The surface covered by the binder in this study was a stretch of β-strands and adjoining loops on a YtkA-like domain-containing protein from Gemmatimonadota, where aliphatic side chains lay among acidic and basic ones. The binder was a nanobody (VHH) of 113 residues. All structures were computed, and every change in binding reflects a model's assessment of the predicted interface rather than a measurement.

Target sequence: MNPHGRMATLLLLSTLFAGGCRGEMETGDPGLILDLAISPTPPAVGQARLIISLEDSAGAPVDGAEILVEGNMSHAGMAPVVDTALAEGPGRYGIADFRFTMAGDWVLTLRATLPDGRWVQAGKATNVVGDMGGGR

Starting nanobody: DVQLQASGGGSVQAGGSLRLSCVASQNLTEDTRIGWYRQVPGSQRERVALISSLKIYYAGSVEGRFTISRDNAKNSIYLQMNNLKPEDSAVYYCRAKKYDTYWGQGTQVTVSS

Here is the predicted structure of the unmutated complex.
């Protein structure tokens, strides 16, 4: 039924989940702009809040996206941390309890997908400090 | 609350350069998204360049020719525009966003062939 074979979008989500740890910076639709804030700064092992915005090229908010966040550490040995953001307002999405499982260097990969099939992806490197080990 | 004052526009021949400046009335911090947008009459405003926490974004039509930068000590945002083309003619607006969005009043760039 799918002559060009890709409208079964569930496999796409599985591919993103597996592929997100490759560090690919393919951006998708250049008219879509993702941004990310992480609280606290720097993040520590444990709970962090992710605040995500999505805008179009005019600077207007873009609603209705499914946004997956995949966190990978720079060294091997752990499965990626994956979570889905919830809508929090016009063009704003959030993850209240994204969990960093170890201290060290992480890459967060965000992928936003709209119902019409447009998508955008971006990544952010961050250092995660030890719980109470770094002080302030 | 934040006022942004843009300057540096003007008329230039194709192939020329201009540097736009935008001064904010309050401190710009690293988590303040800053950018330049442009608008041609009758068209929707479009992103030219943006510095966000994730990366620096450029419109494809200006990549390699324009460079966005910031100087937080001077509360200033810059757009260096090289190798200007007639299709770059527009009103250019600076923008700063943290929680709220603030726009400058715009500065006209006119590139003659």
């Amino acid at each position: 039924m799918n002559p060009h074979g890709r409208m079964a979008t569930l496999l796409l989500l599985s591919t993103l989940f597996a592929g997100g740890c490759r560090g690919e910076m393919e951006t998708g639709d250049p008219g879509l702009i993702l941004d990310l804030a992480i609280s606290p700064t720097p993040p520590a092992v444990g709970q962090a809040r992710l605040i995500i915005s999505l805008e179009d090229s005019a600077g207007a908010p873009v609603d209705g996206a499914e946004i997956l966040v995949e966190g990978n550490m720079s060294h091997a040995g752990m499965a990626p941390v994956v979570d889905t953001a919830l809508a929090e307002g016009p063009g704003r999405y959030g993850i209240a309890d994204f969990r960093f499982t170890m201290a060290g260097d992480w890459v967060l990969t965000l992928r936003a997908t709209l119902p019409d099939g447009r998508w955008v992806q971006a990544g952010k490197a961050t250092n995660v400090v030890g719980d109470m080990g770094g002080g302030r | 609350d934040v006022q942004l004052q843009a300057s540096g526009g003007g008329s230039v021949q194709a192939g020329g350069s201009l540097r736009l400046s935008c001064v904010a009335s309050q401190n710009l911090t690293e988590d303040t998204r800053i950018g330049w947008y442009r608008q041609v009459p009758g068209s929707q405003r479009e992103r030219v360049a943006l510095i966000s926490s994730l990366k620096i974004y450029y419109a494809g039509s200006v990549e390699g020719r324009f460079t966005i930068s910031r100087d937080n000590a001077k509360n200033s945002i810059y757009l260096q525009m090289n190798n200007l083309k007639p299709e770059d003619s527009a009103v250019y607006y600076c923008r700063a966003k943290k929680y709220d969005t603030y726009w400058g009043q715009g500065t006209q760039v006119t590139v003659s062939s």

Residues are numbered sequentially along each chain, not by an antibody scheme. The starting nanobody could not be placed on the target with confidence. Each step introduced one mutation into the best design so far and was judged against that design.

## Step 1: Tyr57Leu

Tyr57Leu, in the nanobody's CDR2, was predicted to be harmless but brought no real gain. The leucine rested against target Ile33, a natural hydrophobic pairing, though the uncertain starting pose left no tyrosine contacts for comparison. Tyr57 was retained.

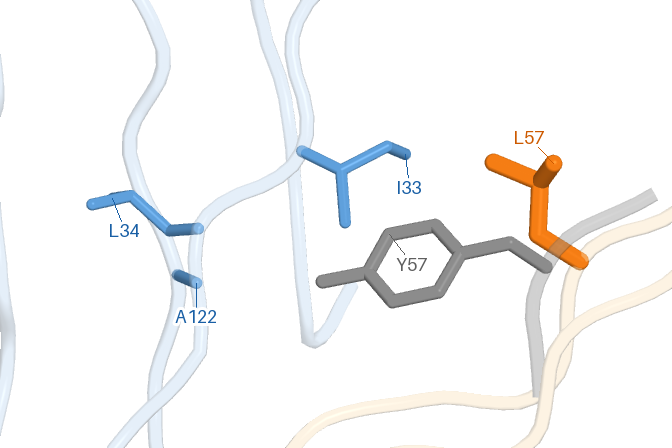
Tyr57Leu near target Ile33, Leu34 and Ala122, with the old side chain gray, the new one orange and target residues blue. These views use one predicted model apiece and draw its polar contacts as dashes; the text counts only contacts that most of the models share.

## Step 2: Ser53Asn

Also in CDR2, Ser53Asn was predicted to be very helpful. Where serine had given no reliable pose, asparagine packed against target Asp35 and Leu36 and hydrogen-bonded to Asp35 and the Leu36 backbone, while its own backbone bonded to Asp35 and Lys124. An amide reaches farther than a hydroxyl and offers separate donor and acceptor groups, which probably suited this strand. The variant became the best design so far.

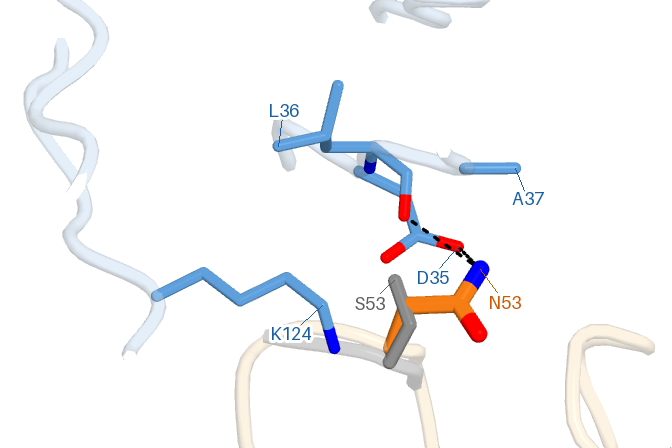
Ser53Asn with target Asp35, Leu36, Ala37 and Lys124.

## Step 3: Arg33Asn

The CDR1 mutation Arg33Asn was predicted to be helpful and was carried forward. Arginine had lain against target Asp35, formed salt bridges with Asp35 and Glu55, and hydrogen-bonded to target Ser53. Asparagine made just a hydrogen bond to Asp35. The lost contacts did not explain the gain, but a compact side chain may have fitted better between the proteins.

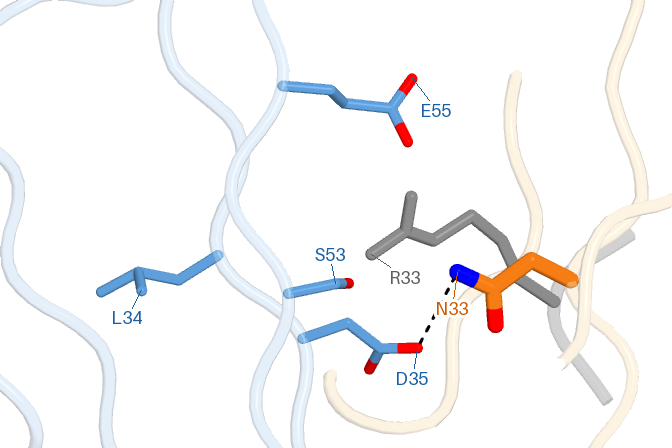
Arg33Asn with target Leu34, Asp35, Ser53 and Glu55.

## Step 4: Lys97Ile

In CDR3, Lys97Ile was predicted to be very harmful and was discarded. Lysine had only grazed target Ser53 and Glu55, and isoleucine made no lasting contact. So light a touch hardly accounted for the loss, although a positive charge near Glu55 may have mattered even without close pairing.

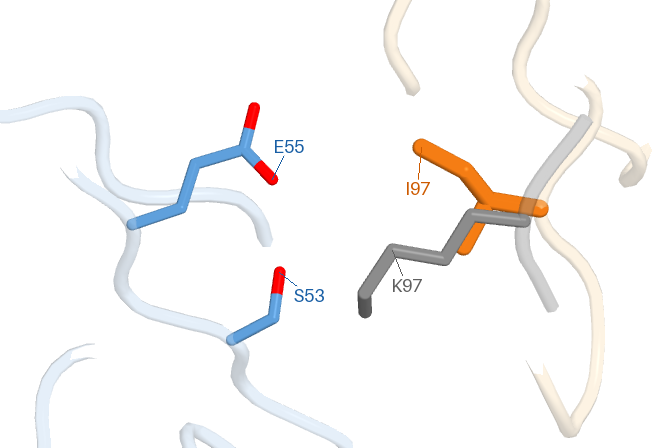
Lys97Ile with target Ser53 and Glu55.

## Step 5: Asp100Glu

Lengthening an acidic CDR3 side chain through Asp100Glu was predicted to be harmless. Neither residue held a persistent contact with the target, so the extra methylene apparently had little to act on. Asp100 stayed.

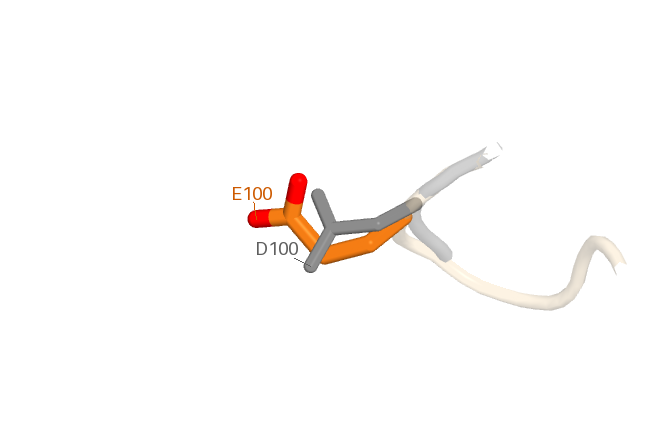
Asp100Glu, with no target residue near enough to be drawn.

## Step 6: Leu54Lys

Leu54Lys, in CDR2, was predicted to be very harmful and was not kept. Leucine had packed against target Leu34, Asp35, Leu36 and Lys124, with its backbone bonded to Asp35. With lysine, the complex could no longer be modelled confidently. A long, positive side chain may have been hard to accommodate beside the target's own Lys124.

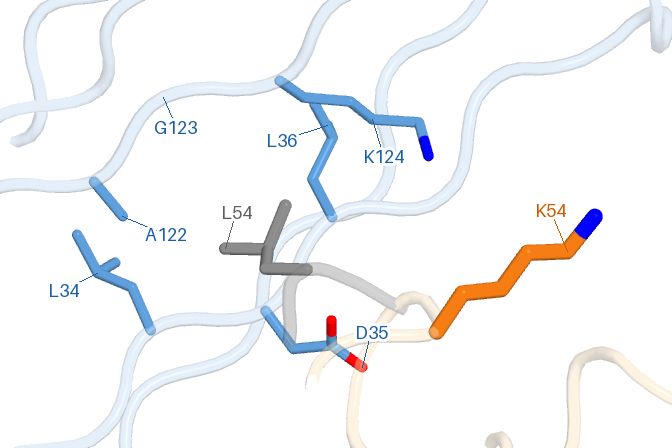
Leu54Lys laid onto the earlier design's pose, with target Leu34, Asp35, Leu36 and Ala122 to Lys124.

## Step 7: Leu54Thr

At the same position, Leu54Thr was predicted to be helpful, giving a new best design so far. Threonine kept the backbone bond to target Asp35, packed against Asp35 and Ala122, and added a hydrogen bond to the Leu34 backbone. Nanobody Asn53 traded its backbone bond to target Lys124 for packing, and nanobody Tyr57 left target Ile33. A short side chain able to bond to the strand seemed to outweigh leucine's broader packing.

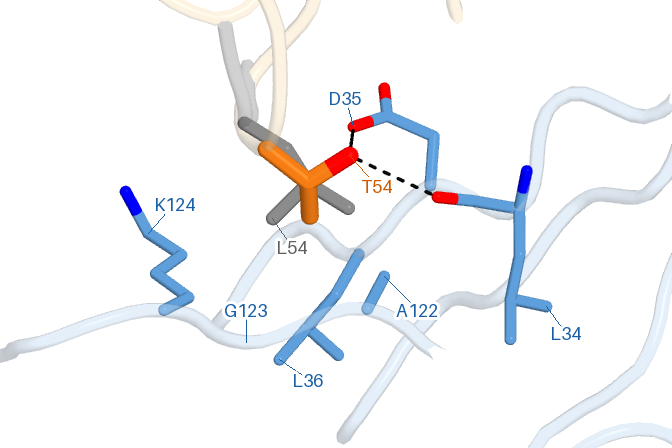
Leu54Thr with target Leu34, Asp35, Leu36 and Ala122 to Lys124.

## Step 8: Asn53Leu

The prediction for Asn53Leu in CDR2 was that it would be very harmful, and it was dropped. Leucine kept the backbone bond to target Asp35, but lost the side-chain bonds to Asp35 and Leu36 and packed against Ala37 instead. Nanobody Tyr99 also lost its bond to target Arg92. Similar size evidently could not substitute for the amide's polarity.

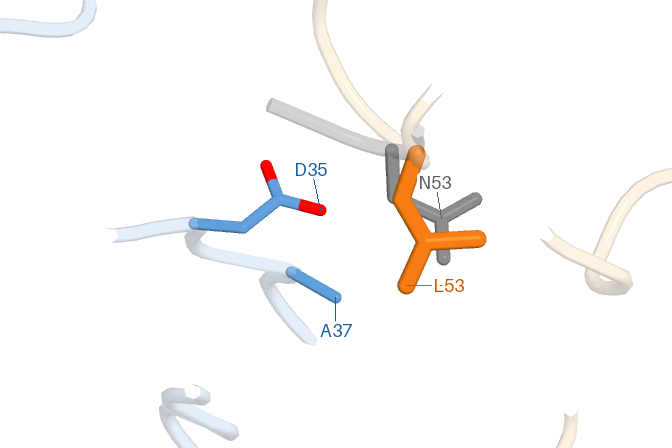
Asn53Leu with target Asp35 and Ala37, the old binder laid onto the new pose.

## Step 9: Tyr99Lys

Tyr99Lys, in CDR3, was predicted to be harmful, so tyrosine remained. It had packed against target Ile51 and bonded through its backbone to Arg92. Lysine merely lay against Arg92, and nanobody Asn53 lost its packing on target Lys124. The likely cost was exchanging an aromatic cover for Ile51 for a positive charge beside another.

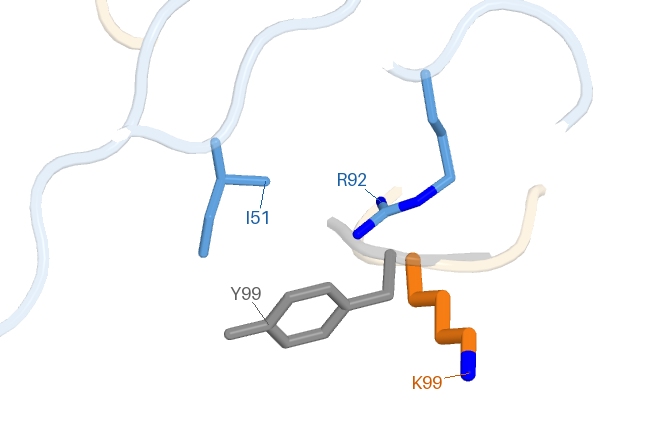
Tyr99Lys with target Ile51 and Arg92.

## Step 10: Asn53Asp

Converting the CDR2 amide to an acid, Asn53Asp, was predicted to be very harmful and was rejected. Aspartate held none of asparagine's contacts with target Asp35, Leu36 and Lys124. Nanobody Tyr37, Leu50 and Ser52 also lost contacts with target Glu55, Ile33 and Asp35, respectively. Despite its matching shape, a carboxylate cannot donate hydrogen bonds, and it was probably repelled by Asp35.

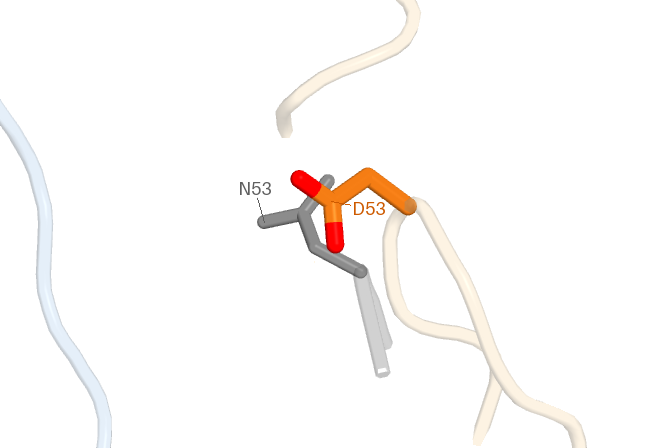
Asn53Asp, the old binder laid onto the new pose, with no target residue near enough to be drawn.

## Step 11: Arg95Ala

Arg95Ala, at the base of CDR3, was predicted to be very harmful. Arginine had formed a salt bridge with target Glu55, whereas alanine had no stable contact. No other contact changed, which pointed to the charge pair as an important anchor. Arg95 was kept.

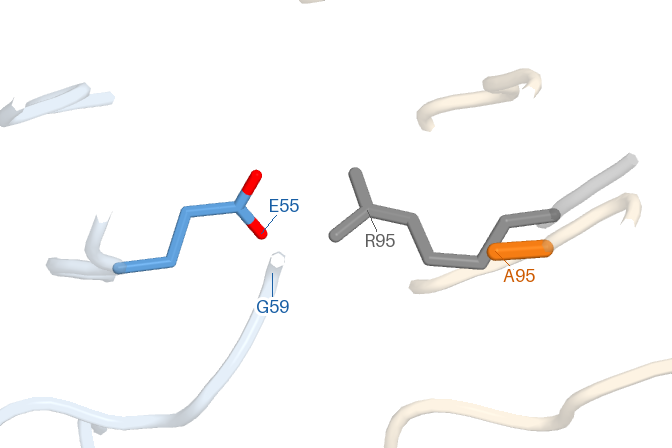
Arg95Ala with target Glu55 and Gly59.

## Step 12: Asn33Asp

In CDR1, Asn33Asp was predicted to be very harmful and was set aside. Asparagine had hydrogen-bonded to target Asp35, and with aspartate no dependable pose emerged. As at nanobody position 53, replacing a donor with a negative charge probably turned a partner of Asp35 into a source of repulsion.

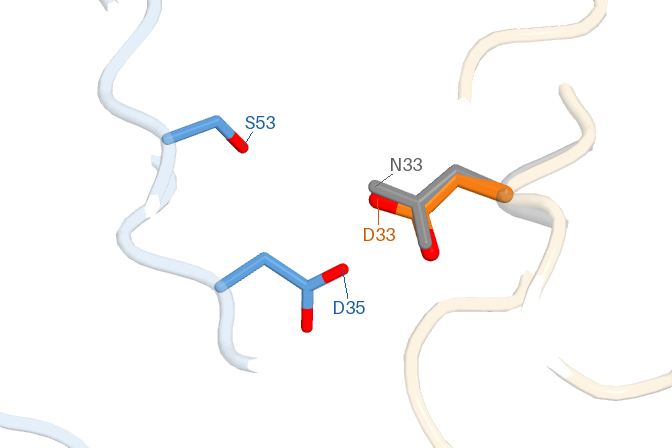
Asn33Asp laid onto the earlier design's pose, with target Asp35 and Ser53.

## Step 13: Leu50Phe

The CDR2 mutation Leu50Phe was predicted to be very harmful, and leucine was retained. Both side chains packed against target Ile33, so the difference appeared elsewhere. Nanobody Tyr37 and Arg47 lost their hydrogen bond and salt bridge to target Glu55, and nanobody Ser52 its packing on target Asp35, although nanobody Lys97 now touched Glu55. The larger ring may have pushed its neighbours out of alignment.

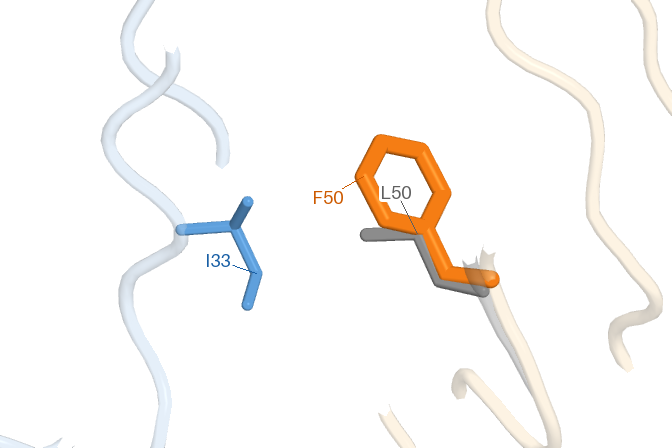
Leu50Phe with target Ile33.

## Step 14: Asp100Asn

Removing a CDR3 charge with Asp100Asn was predicted to be harmless, without enough benefit to be adopted. Aspartate by now brushed target Arg92, while asparagine made no consistent contact. Together with Asp100Glu, this suggested that the position contributed little to recognition.

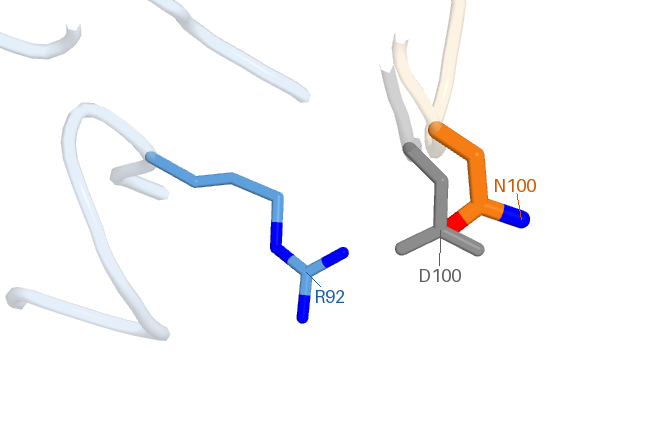
Asp100Asn with target Arg92.

## Step 15: Asn33Arg

Asn33Arg, which restored the original CDR1 residue, was predicted to be very harmful, so asparagine stayed. In place of the simple hydrogen bond to target Asp35, arginine packed against it, formed a salt bridge and bonded to target Ser53. Nanobody Asn53 and Tyr57 regained contacts with target Lys124 and Ile33, but nanobody Tyr37 lost its bond to target Glu55. As in step 3, arginine's additional contacts did not pay, perhaps because its bulk disturbed the surrounding fit.

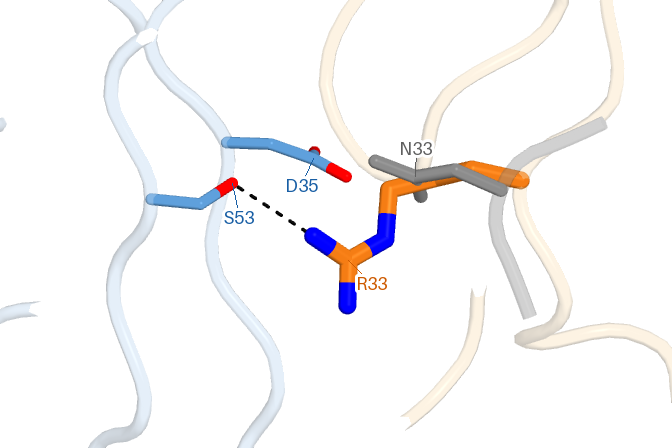
Asn33Arg with target Asp35 and Ser53.

## Step 16: Asn53His

Asn53His, in CDR2, was predicted to be very harmful and went no further. Histidine preserved the bonds to target Asp35, added a backbone bond to Lys124 and packed against Asp35, Leu36 and Ala37. However, it missed the bond to the Leu36 backbone, and nanobody Thr54 lost its packing on target Ala122. Leucine and aspartate had lacked that Leu36 bond too, suggesting that the site depended on the amide's exact geometry.

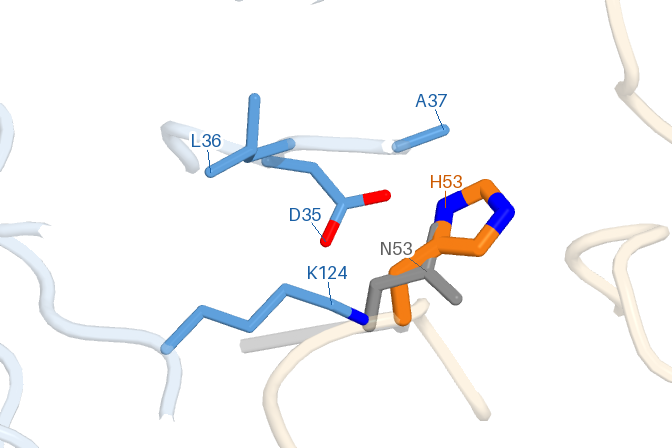
Asn53His with target Asp35, Leu36, Ala37 and Lys124.

## Step 17: Leu50Gly

Deleting a CDR2 side chain with Leu50Gly was predicted to be very harmful, and the variant was discarded. The packing on target Ile33 vanished and the nanobody shifted. Its framework residues Tyr37 and Arg47 lost contacts along target Glu55, Asp56 and Ser57, which a new salt bridge between nanobody Lys55 and target Glu26 did not offset. Since phenylalanine had also fared badly, leucine seemed to act as a spacer of well-matched size.

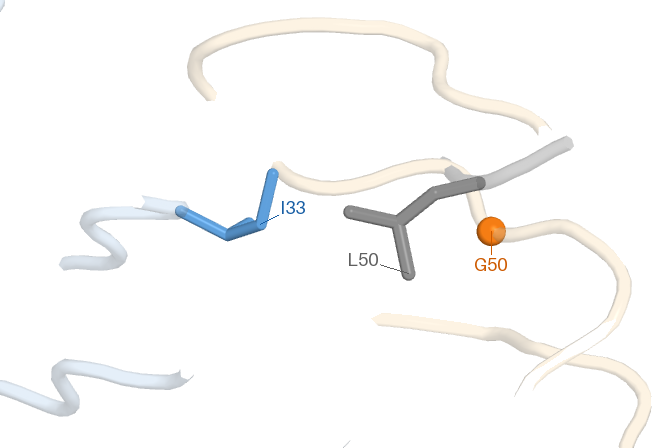
Leu50Gly with target Ile33.

## Step 18: Ser52Gly

Ser52Gly, in CDR2, was predicted to be helpful and was carried forward. Serine had packed against and hydrogen-bonded to target Asp35, which glycine scarcely touched. Elsewhere, nanobody Tyr99 gained packing on target Arg49, and nanobody Trp103 on target Gly59. Asp35 had other partners, so the serine bond may have been dispensable, and the extra room or backbone freedom perhaps let the proteins settle together.

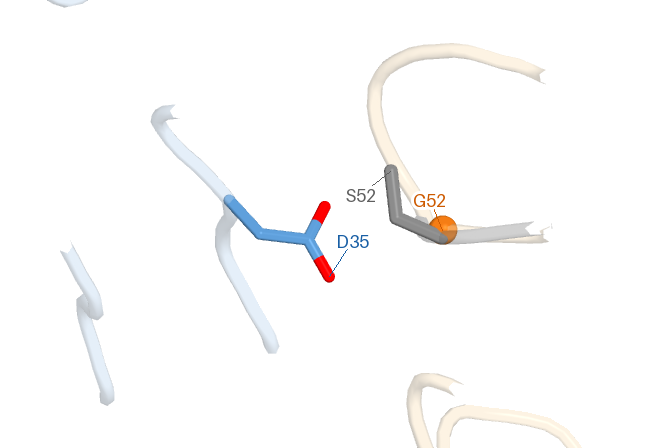
Ser52Gly with target Asp35.

## The resulting interface

The best design overall carried Arg33Asn, Ser52Gly, Ser53Asn and Leu54Thr. It had a confidently modelled interface and was predicted to bind far better than the starting nanobody.

Final nanobody: DVQLQASGGGSVQAGGSLRLSCVASQNLTEDTNIGWYRQVPGSQRERVALIGNTKIYYAGSVEGRFTISRDNAKNSIYLQMNNLKPEDSAVYYCRAKKYDTYWGQGTQVTVSS

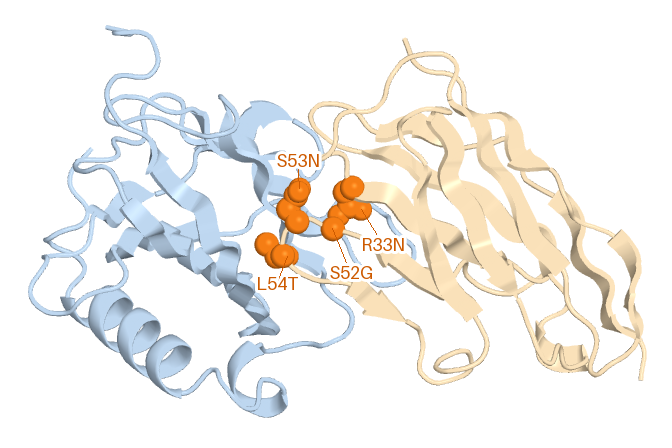
The whole final complex, with the target pale blue, the binder pale orange and the side chains that differ from the start as orange spheres.

At target Asp35 and the backbone of its neighbours Leu34 and Leu36, the predictions favored compact, neutral hydrogen-bonding groups: asparagine at nanobody positions 33 and 53 and threonine at 54, with glycine at 52. At target Glu55 they favored positive charge, supplied by nanobody Arg95 and Lys97. Both formed salt bridges there in the final model, as did framework Arg47, alongside a hydrogen bond from nanobody Tyr37.

Around these polar centres, the predictions favored a medium-sized aliphatic side chain, nanobody Leu50, against target Ile33, and the ring of nanobody Tyr99 against target Ile51 and Arg49. Framework residues also covered the target loop from Asp56 to Gly59, though none was mutated to test its contribution. Nanobody positions 57 and 100 tolerated the few substitutions tried.

The changes to avoid, by these predictions, were acids facing target Asp35, long basic side chains at nanobody positions 33, 54 and 99, leucine or histidine at 53, a much larger or smaller residue at 50, and removal of the positive charges at 95 and 97.